Tuning a nanobody against Streptomyces MutT

The target, the Streptomyces DNA mismatch repair protein MutT, or possibly one domain of it: MSRPRIRVAAYVIRRREGAELLVFDHVGMADAGTQVPAGGVEPDEELSRAVLREVAEETGLLTAGVVRPVAVDERPHPRTRQPRTTTFFLLRAPEDTPDAWVHRVRGDGEDAGLTFACRFEALPLRRPLADAQDAWLGNLEL

The starting binder, a 113-residue nanobody: QVQLQESGGGLVQPGGSLRLSCAASGTISDDSLLGWYRQAPGKERELVASIYGRGYPLYAESVEGRFTISRDNVKNTLYLQMNSLKPEDTAMYYCRDITSQSWGQGTQVTVSS

Here is the predicted structure of the unmutated complex.
């Protein structure tokens, strides 16, 4: 059996009047769809460290805290069919985090150098996320 | 890399119980994600239960309420308590350290008379 890529994804929640989810769009690449922070786990990297690193690299947000996992998703990559195991985590962001910002992705991953338009979007979402990343929002138990 | 070995499978009647064990040869981190998978004949391997750290189990809908995953960090052992077993639970059961991508060799569970 081929070995799946080990990944993490972040449901970063800010609470104001209701729960809001951190999402981003690729500036200049509209067909990439709206996404949550996600990416591969490095060799010997703990999952909680990986999810915080991906949030920091892709959005610049450094103040979110990991709460717990909410799902383990075994769906393969939608286009390449590469086997993947993705752990979705609940994270909490401070109430005073900006509503929206633009971030140039850091690190040396596949997205490095791209520009993401980050924002908090009220739950429930009005539109689905790319790669069915919204599949596990029901597990958050607001 | 951690080596994993399952035990505790066997033949059991419907409604019976089994406890599977998965012994690990090395230290398993408190930030690890461990899981039990199963594969029935002609089906793809599926995640049955997972546990993150010491207290965050997740279960497939088909087994929720009947199976309990737990871990013993002193013994470096992952457990799956399987109650109210049904014929559709018949499968080869594998433990996995998802973080390190280590798999055990499997233990057969057969629910039938």
């Amino acid at each position: 059996m081929s070995r799946p890529r080990i990944r993490v994804a972040a449901y970063v929640i800010r609470r104001r009047e209701g729960a809001e989810l951190l999402v981003f769009d690729h500036v200049g690449m509209a067909d990439a769809g709206t996404q949550v922070p996600a990416g591969g786990v490095e060799p010997d990297e703990e999952l909680s460290r990986a999810v915080l690193r991906e949030v920091a690299e892709e959005t610049g947000l450094l103040t979110a805290g990991v709460v717990r996992p909410v799902a383990v998703d075994e769906r393969p990559h939608p286009r390449t069919r590469q086997p993947r195991t993705t752990t979705f985590f609940l994270l909490r962001a401070p109430e005073d985090t900006p509503d929206a910002w633009v971030h140039r992705v850091r690190g040396d991953g596949e997205d490095a150098g791209l520009t993401f338009a980050c924002r908090f979007e009220a739950l429930p979402l009005r539109r689905p996320l790319a790669d069915a990343q919204d599949a596990w929002l029901g597990n958050l138990e607001l | 890399q951690v080596q994993l070995q399952e035990s505790g499978g066997g033949l059991v009647q419907p409604g019976g119980s089994l406890r599977l064990s998965c012994a690990a040869s090395g230290t398993i981190s408190d930030d690890s994600l461990l899981g039990w998978y199963r594969q029935a004949p002609g089906k793809e391997r599926e995640l049955v239960a997972s546990i993150y750290g010491r207290g965050y189990p997740l279960y497939a809908e088909s087994v929720e309420g009947r199976f309990t995953i737990s871990r013993d960090n002193v013994k470096n052992t992952l457990y799956l308590q399987m109650n109210s077993l049904k014929p559709e639970d018949t499968a080869m059961y594998y433990c996995r350290d998802i973080t390190s991508q280590s798999w055990g060799q499997g233990t057969q569970v057969t629910v039938s008379s």

The site centres on target strands carrying I6, V66 through V72, T85, T87 and F89. Around them lie a helix bearing L47 and S48, and loops holding R3, P4, E74 and the acidic run D44, E45 and E46. The nanobody meets this surface with its three loops, CDR1, CDR2 and CDR3, and a few framework residues. Numbering runs sequentially along each chain and follows no antibody scheme.

All structures and binding effects here are model predictions, so experiments might show something different. Each step makes one or more substitutions in the baseline, meaning the best design up to that point, and is compared with it.

Step 1. Does the I98→G variant retain, exceed or fall short of the baseline's binding? Prediction: it falls far short. In the starting design, I98 of CDR3 rests against the target's T85. With glycine there, the model cannot place the nanobody on the target with confidence. Glycine removes the side chain and loosens the backbone, so the cost may come from lost packing, a less settled loop or both.

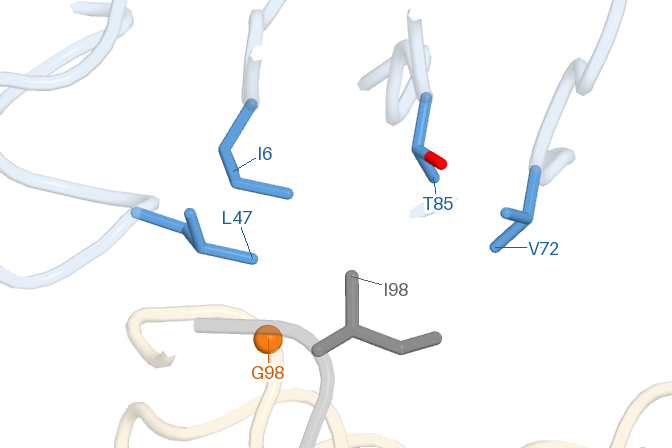
I98→G near the target's I6, L47, V72 and T85, with the old side chain in gray, the new residue in orange and target residues in blue. Dashes in these pictures mark polar contacts in a single prediction; a bond that most other predictions lack is treated as absent in the text.

Step 2. Could Y52→R be a favourable change for binding? Prediction: no, strongly unfavourable. Y52, in CDR2, lies against the target's L47, P69 and F89, and the arginine variant has no reliable docked position. These three nonpolar residues plausibly suit a flat aromatic ring much better than a flexible chain ending in a charge. The baseline keeps its tyrosine.

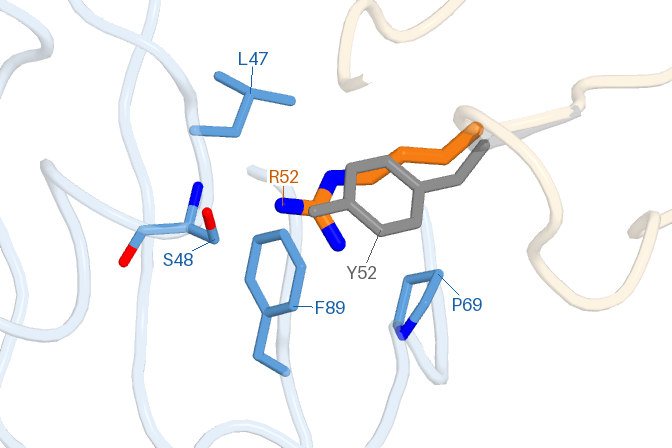
Y52→R, with the variant laid onto the earlier design's pose, beside the target's L47, S48, P69 and F89.

Step 3. Would S29→R together with Q101→D make the binder worse or better? Prediction: better. In CDR1, S29 only grazes the target's E46, whereas arginine packs against it. In CDR3, Q101 touches the target's R3 and I6 and makes hydrogen bonds involving the backbone at R3 and P4. Aspartate instead forms a salt bridge with R3 and sits against P4 and I6. Elsewhere, the binder's L33 loses contact with the target's V72, and its I98 with T85. Both substitutions bring a charge near an opposite one, which may explain the gain, though neither can take the credit alone. Both enter the baseline.

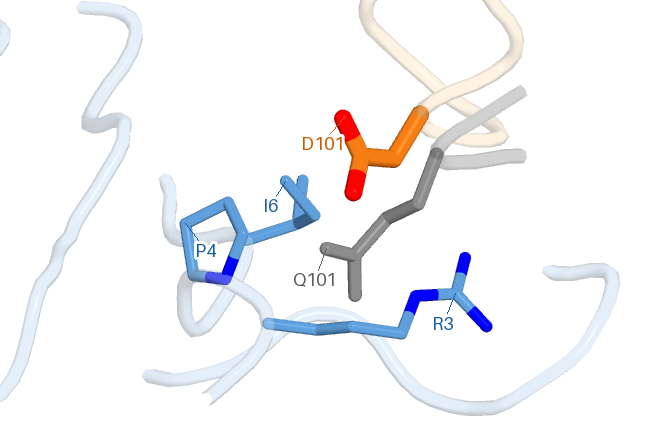
Q101→D with the target's R3, P4 and I6.

Step 4. Are Y52→E and I98→L likely to make the binder stickier? Prediction: no, likely far less sticky. In the baseline, Y52 covers the target's P69 and F89, while I98 just brushes I6, V72 and T85. The double variant yields no dependable complex. A charge on the nonpolar patch is a reasonable suspect after step 2, but leucine also branches differently from isoleucine, and the two effects cannot be separated.

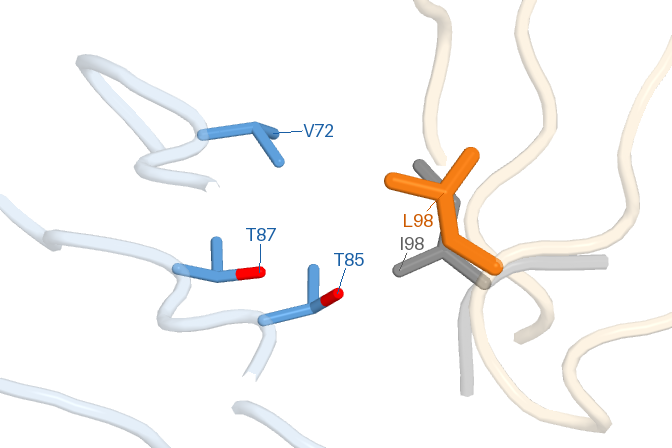
I98→L with the target's V72, T85 and T87.

Step 5. Is the effect of L33→A on affinity enhancing, neutral or detrimental? Prediction: strongly detrimental. L33, in CDR1, nestles against the target's L47 and T87. Alanine hardly reaches L47 and no longer meets T87. The likely reason is that a lone methyl group leaves unfilled the space that leucine occupies between the target's helix and strands.

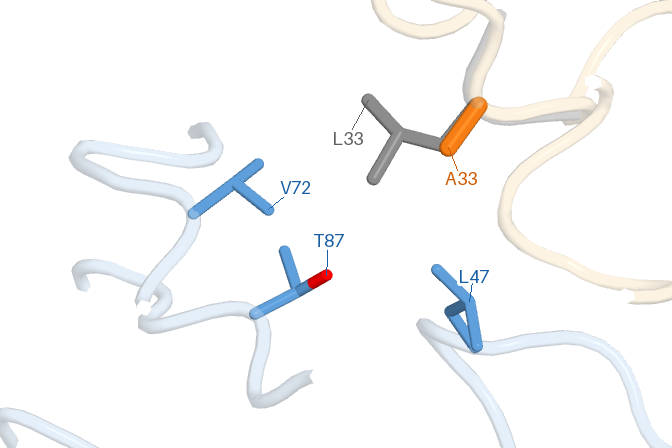
L33→A with the target's L47, V72 and T87.

Step 6. Good or bad for binding: R29→Q? Prediction: neither, as the two designs come out about level. The binder's R29 leans on the target's E46, and glutamine makes only glancing contact there. Giving up both the charge and the closer packing costs little, which suggests that arginine is not essential at this position. With no gain from the substitution, the baseline keeps R29.

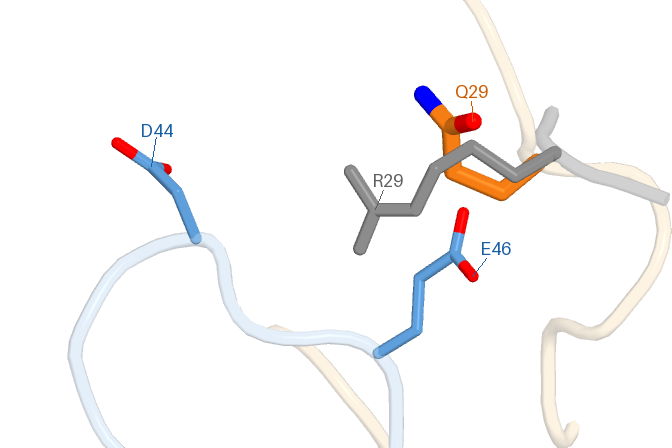
R29→Q with the target's D44 and E46.

Step 7. Does the D31→E variant match, exceed or fall short of the baseline's binding? Prediction: it exceeds it. D31, in CDR1, hydrogen-bonds to the target's S48 and presses against E46, a neighbour of like charge. Glutamate keeps the hydrogen bond and stays near E46, though it no longer packs on it in this model. Its extra methylene might let the acid sit more comfortably, but the contacts offer no clear explanation. E31 is carried forward.

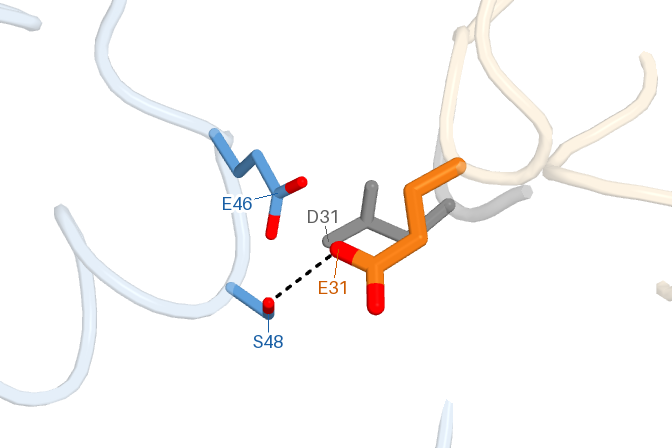
D31→E with the target's E46 and S48.

Step 8. Would you call T99→I plus D101→W a favourable change for binding? Prediction: no, unfavourable. CDR3 position 99 touches the target's L47 as either threonine or isoleucine. Tryptophan at 101 lies against the target's S2 and R3, giving up aspartate's salt bridge to R3 and its contacts with P4 and I6. The binder's R96 also loses its salt bridge to E74 and its hydrogen bond to T85. Binder L33 trades T87 for V72, and Y52 picks up the target's L47. The added nonpolar contact seems a poor exchange for the salt bridges, although neither substitution is tested alone.

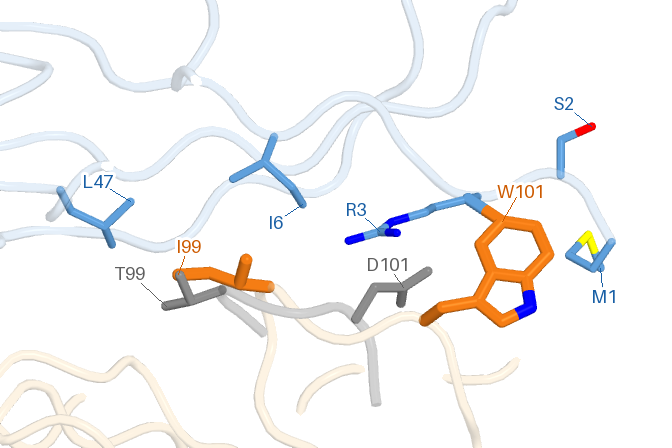
D101→W and T99→I, with the old binder laid onto the new pose, beside the target's M1, S2, R3, I6 and L47.

Step 9. Hypothetically, would L58→K with T99→V make binding worse or better? Prediction: much worse. L58, in CDR2, lies along the target's V70 and A71. Lysine keeps only V70 and brings a positive charge close to the target's R68. Valine at 99 preserves threonine's contact with the target's L47. Nearby packing shifts too: binder L33 gains V72 and I98 gains T85, while R96 stops packing on T85 and D101 on I6. Repulsion from R68 is a plausible cause, but the valine may contribute.

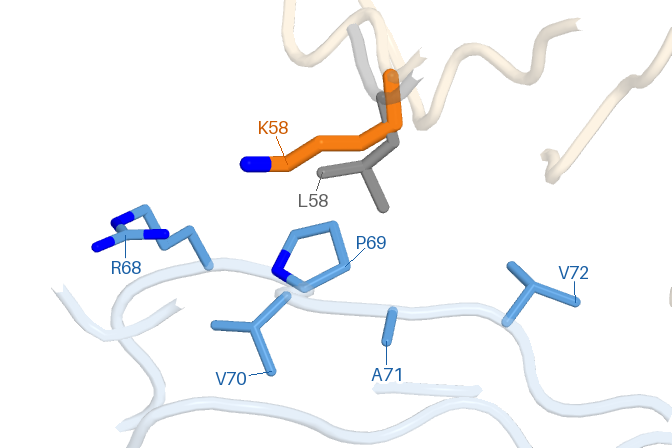
L58→K with the target's R68, P69, V70, A71 and V72.

Step 10. Is R96→T likely to make the binder stickier toward the target? Prediction: no, likely much less sticky. R96, at the base of CDR3, forms a salt bridge with the target's E74 and both hydrogen-bonds to and packs against T85. With threonine, the model finds no convincing way to dock the binder. A short, neutral side chain presumably cannot replace arginine's combination of reach, charge and hydrogen-bond donors.

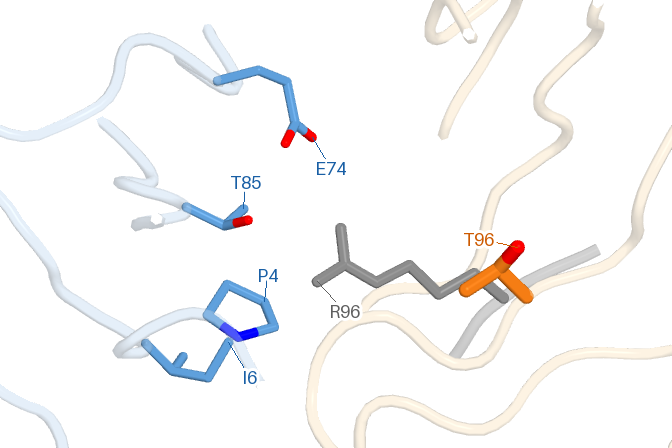
R96→T with the target's P4, I6, E74 and T85.

Step 11. How should the effect of R29→L on affinity be classed: enhancing, neutral or detrimental? Prediction: detrimental. Binder position 29 packs against the target's E46 with either side chain, so the contacts alone do not account for the drop. Since neutral glutamine is tolerated in step 6, polarity may matter more than charge. Leucine offers no hydrogen bonds to this acidic loop.

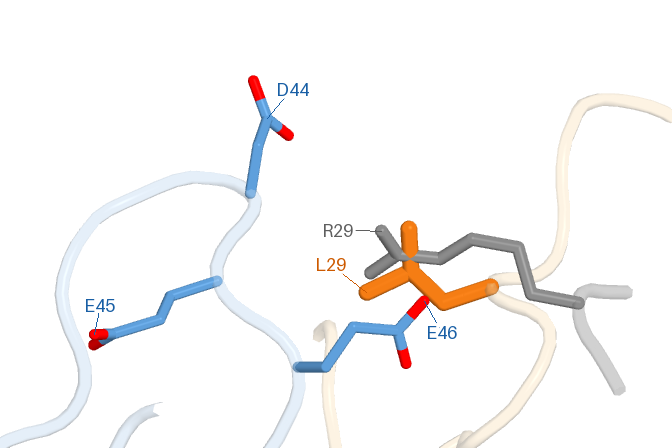
R29→L with the target's D44, E45 and E46.

Step 12. Good or bad for binding: L33→F with R96→Y? Prediction: very bad. The baseline's L33 fits against the target's L47 and T87, and its R96 engages E74 and T85. With both replaced by aromatic rings, the binder's placement becomes uncertain. Tyrosine cannot form the E74 salt bridge, and phenylalanine may crowd leucine's space, but this pair cannot tell us whether F33 would be tolerated alone.

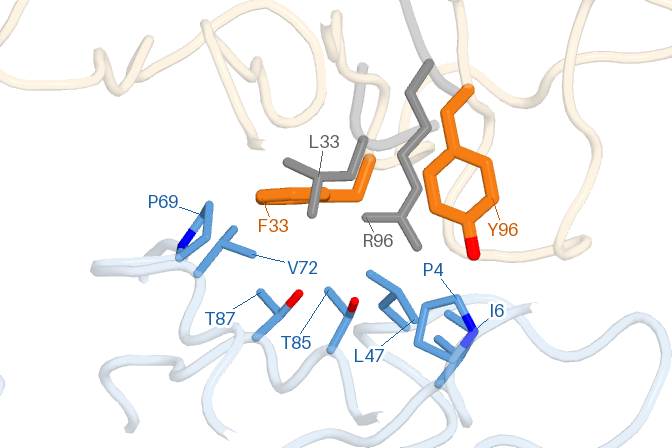
L33→F and R96→Y with the target's P4, I6, L47, P69, V72, T85 and T87.

Step 13. Does the I98→Y variant retain, exceed or fall short of the baseline's binding? Prediction: it falls short by a wide margin. The binder's I98 only skims the target's I6, V72 and T85, yet tyrosine leaves no trustworthy pose. Such light contacts do not explain so large an effect. With both glycine and tyrosine faring poorly, isoleucine's size and shape may help CDR3 sit properly.

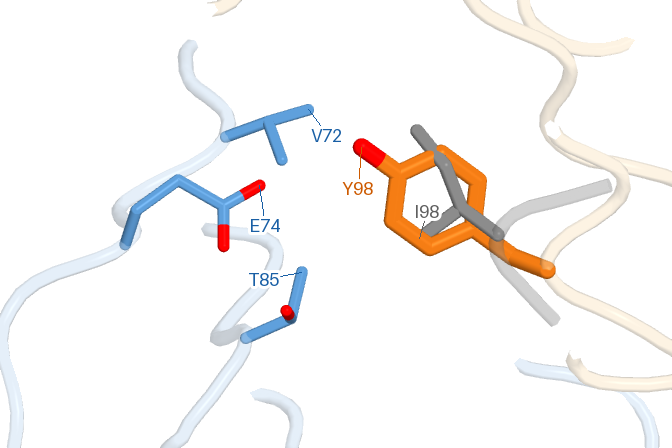
I98→Y, with the variant laid onto the earlier design's pose, beside the target's V72, E74 and T85.

Step 14. Might Y52→W be a favourable change for binding? Prediction: yes, favourable. Tryptophan keeps tyrosine's contacts with the target's P69 and F89 and extends to S48 and R68. The binder's I98 also settles against V72. The larger ring system appears to cover more of the same patch while staying aromatic and uncharged, consistent with the poor predictions for the variants carrying arginine or glutamate here. W52 joins the baseline.

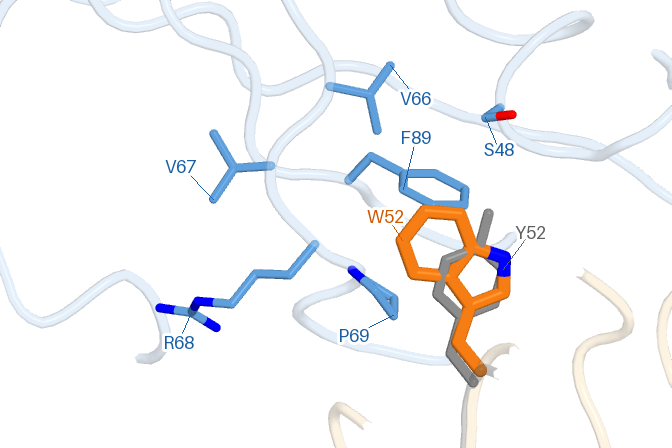
Y52→W with the target's S48, V66, V67, R68, P69 and F89.

Step 15. Would R96→D make this binder worse or better at binding the target? Prediction: far worse. Arginine's links to the target's E74 and T85 disappear, and aspartate makes no lasting target contact. The loss spreads: framework residue Y37 gives up its hydrogen bond and packing with E74, and binder I98 leaves V72. A short acid facing E74 probably turns attraction into repulsion and unsettles its neighbours.

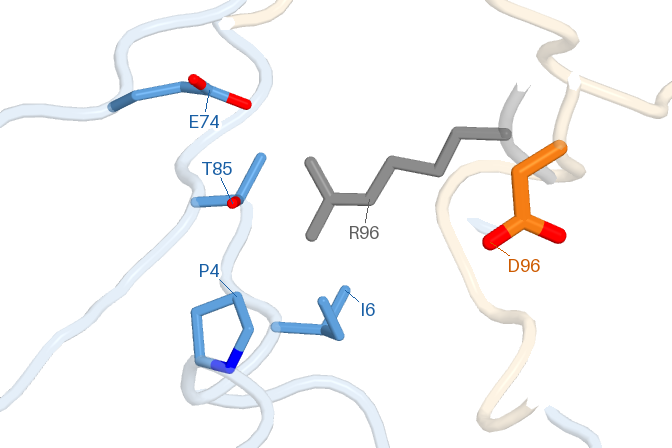
R96→D with the target's P4, I6, E74 and T85.

Step 16. Are R96→H and I98→M likely to make the binder stickier? Prediction: no, likely a great deal less sticky. In the baseline, R96 holds the target's E74 and T85, and I98 rests on V72. The variant cannot be docked with any confidence. Histidine is shorter than arginine and mostly uncharged at neutral pH, while methionine is unbranched and more flexible than isoleucine. Both positions have already proved sensitive, so either could be responsible.

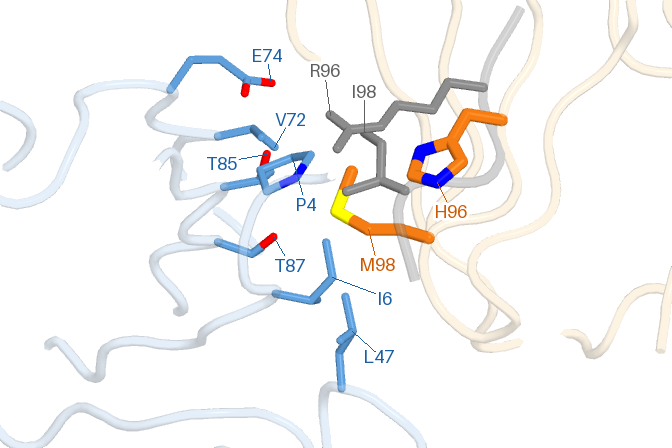
I98→M and R96→H with the target's P4, I6, L47, V72, E74, T85 and T87.

Step 17. Is the effect of S50→G with I98→N on affinity enhancing, neutral or detrimental? Prediction: detrimental. S50, in CDR2, makes faint contact with the target's V72, and glycine makes no steady contact at all. Asparagine at 98 replaces isoleucine's packing on V72 with slight touches to I6, V72 and T85. Binder L33 shifts from the target's L47 and T87 to P69, and W52 gains V66. Looser packing around V72 may let the interface slide, though the share of each substitution is unknown.

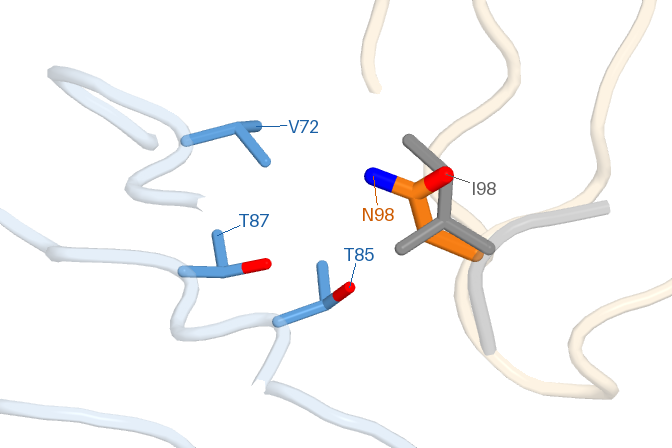
I98→N with the target's V72, T85 and T87.

Step 18. Good or bad for binding: L58→Y? Prediction: very bad. The binder's L58 lies across the target's P69, V70 and A71, whereas tyrosine merely brushes V70 and N139. The longer, rigid side chain seems unable to settle on this stretch of strand. As with lysine in step 9, the snug contact of a compact nonpolar residue is lost, and leucine stays.

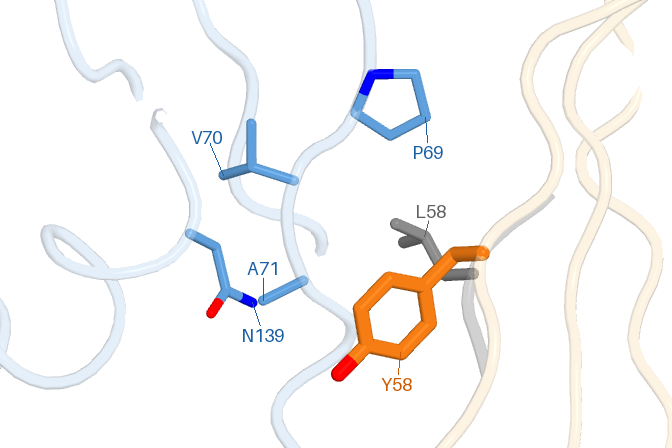
L58→Y with the target's P69, V70, A71 and N139.

The best design overall is the baseline from step 14, carrying S29→R, D31→E, Y52→W and Q101→D. It is predicted to bind far better than the start, with a confidently modelled interface.

Its sequence: QVQLQESGGGLVQPGGSLRLSCAASGTIRDESLLGWYRQAPGKERELVASIWGRGYPLYAESVEGRFTISRDNVKNTLYLQMNSLKPEDTAMYYCRDITSDSWGQGTQVTVSS

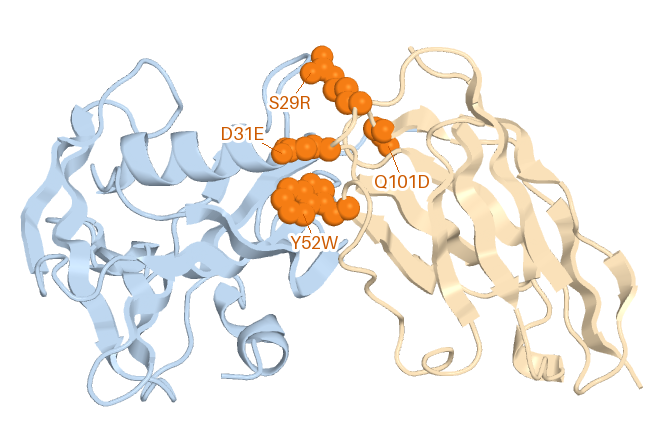
The whole final complex, with the target in pale blue, the binder in pale orange and the side chains that differ from the start as orange spheres.

What does this target want from a binder? The predictions favor a nonpolar centre with closely fitted side chains. Binder position 52 does best with a large aromatic, tryptophan, over the target's P69 and F89. Leucine suits position 33, against the target's L47 and T87, and position 58, along P69 to A71. Isoleucine at 98, beside V72, outperforms every alternative tried, though several come paired with other substitutions.

Around that centre, the predictions favor matched polar partners. Arginine at binder position 96 pairs with the target's E74 and T85, with framework Y37 also bonding to E74. Aspartate at 101 pairs with the target's R3, although its benefit is never isolated. Glutamate at 31 hydrogen-bonds to S48. Position 29 accepts a long polar residue, either glutamine or arginine, and in the final model its arginine forms a salt bridge with the target's D44.

The predictions argue against replacing the binder's R96, putting a charge at 52, shrinking 33, making 98 much smaller or larger, or placing leucine at 29. They also disfavor tyrosine at 58 and, less certainly, a positive charge there beside the target's R68.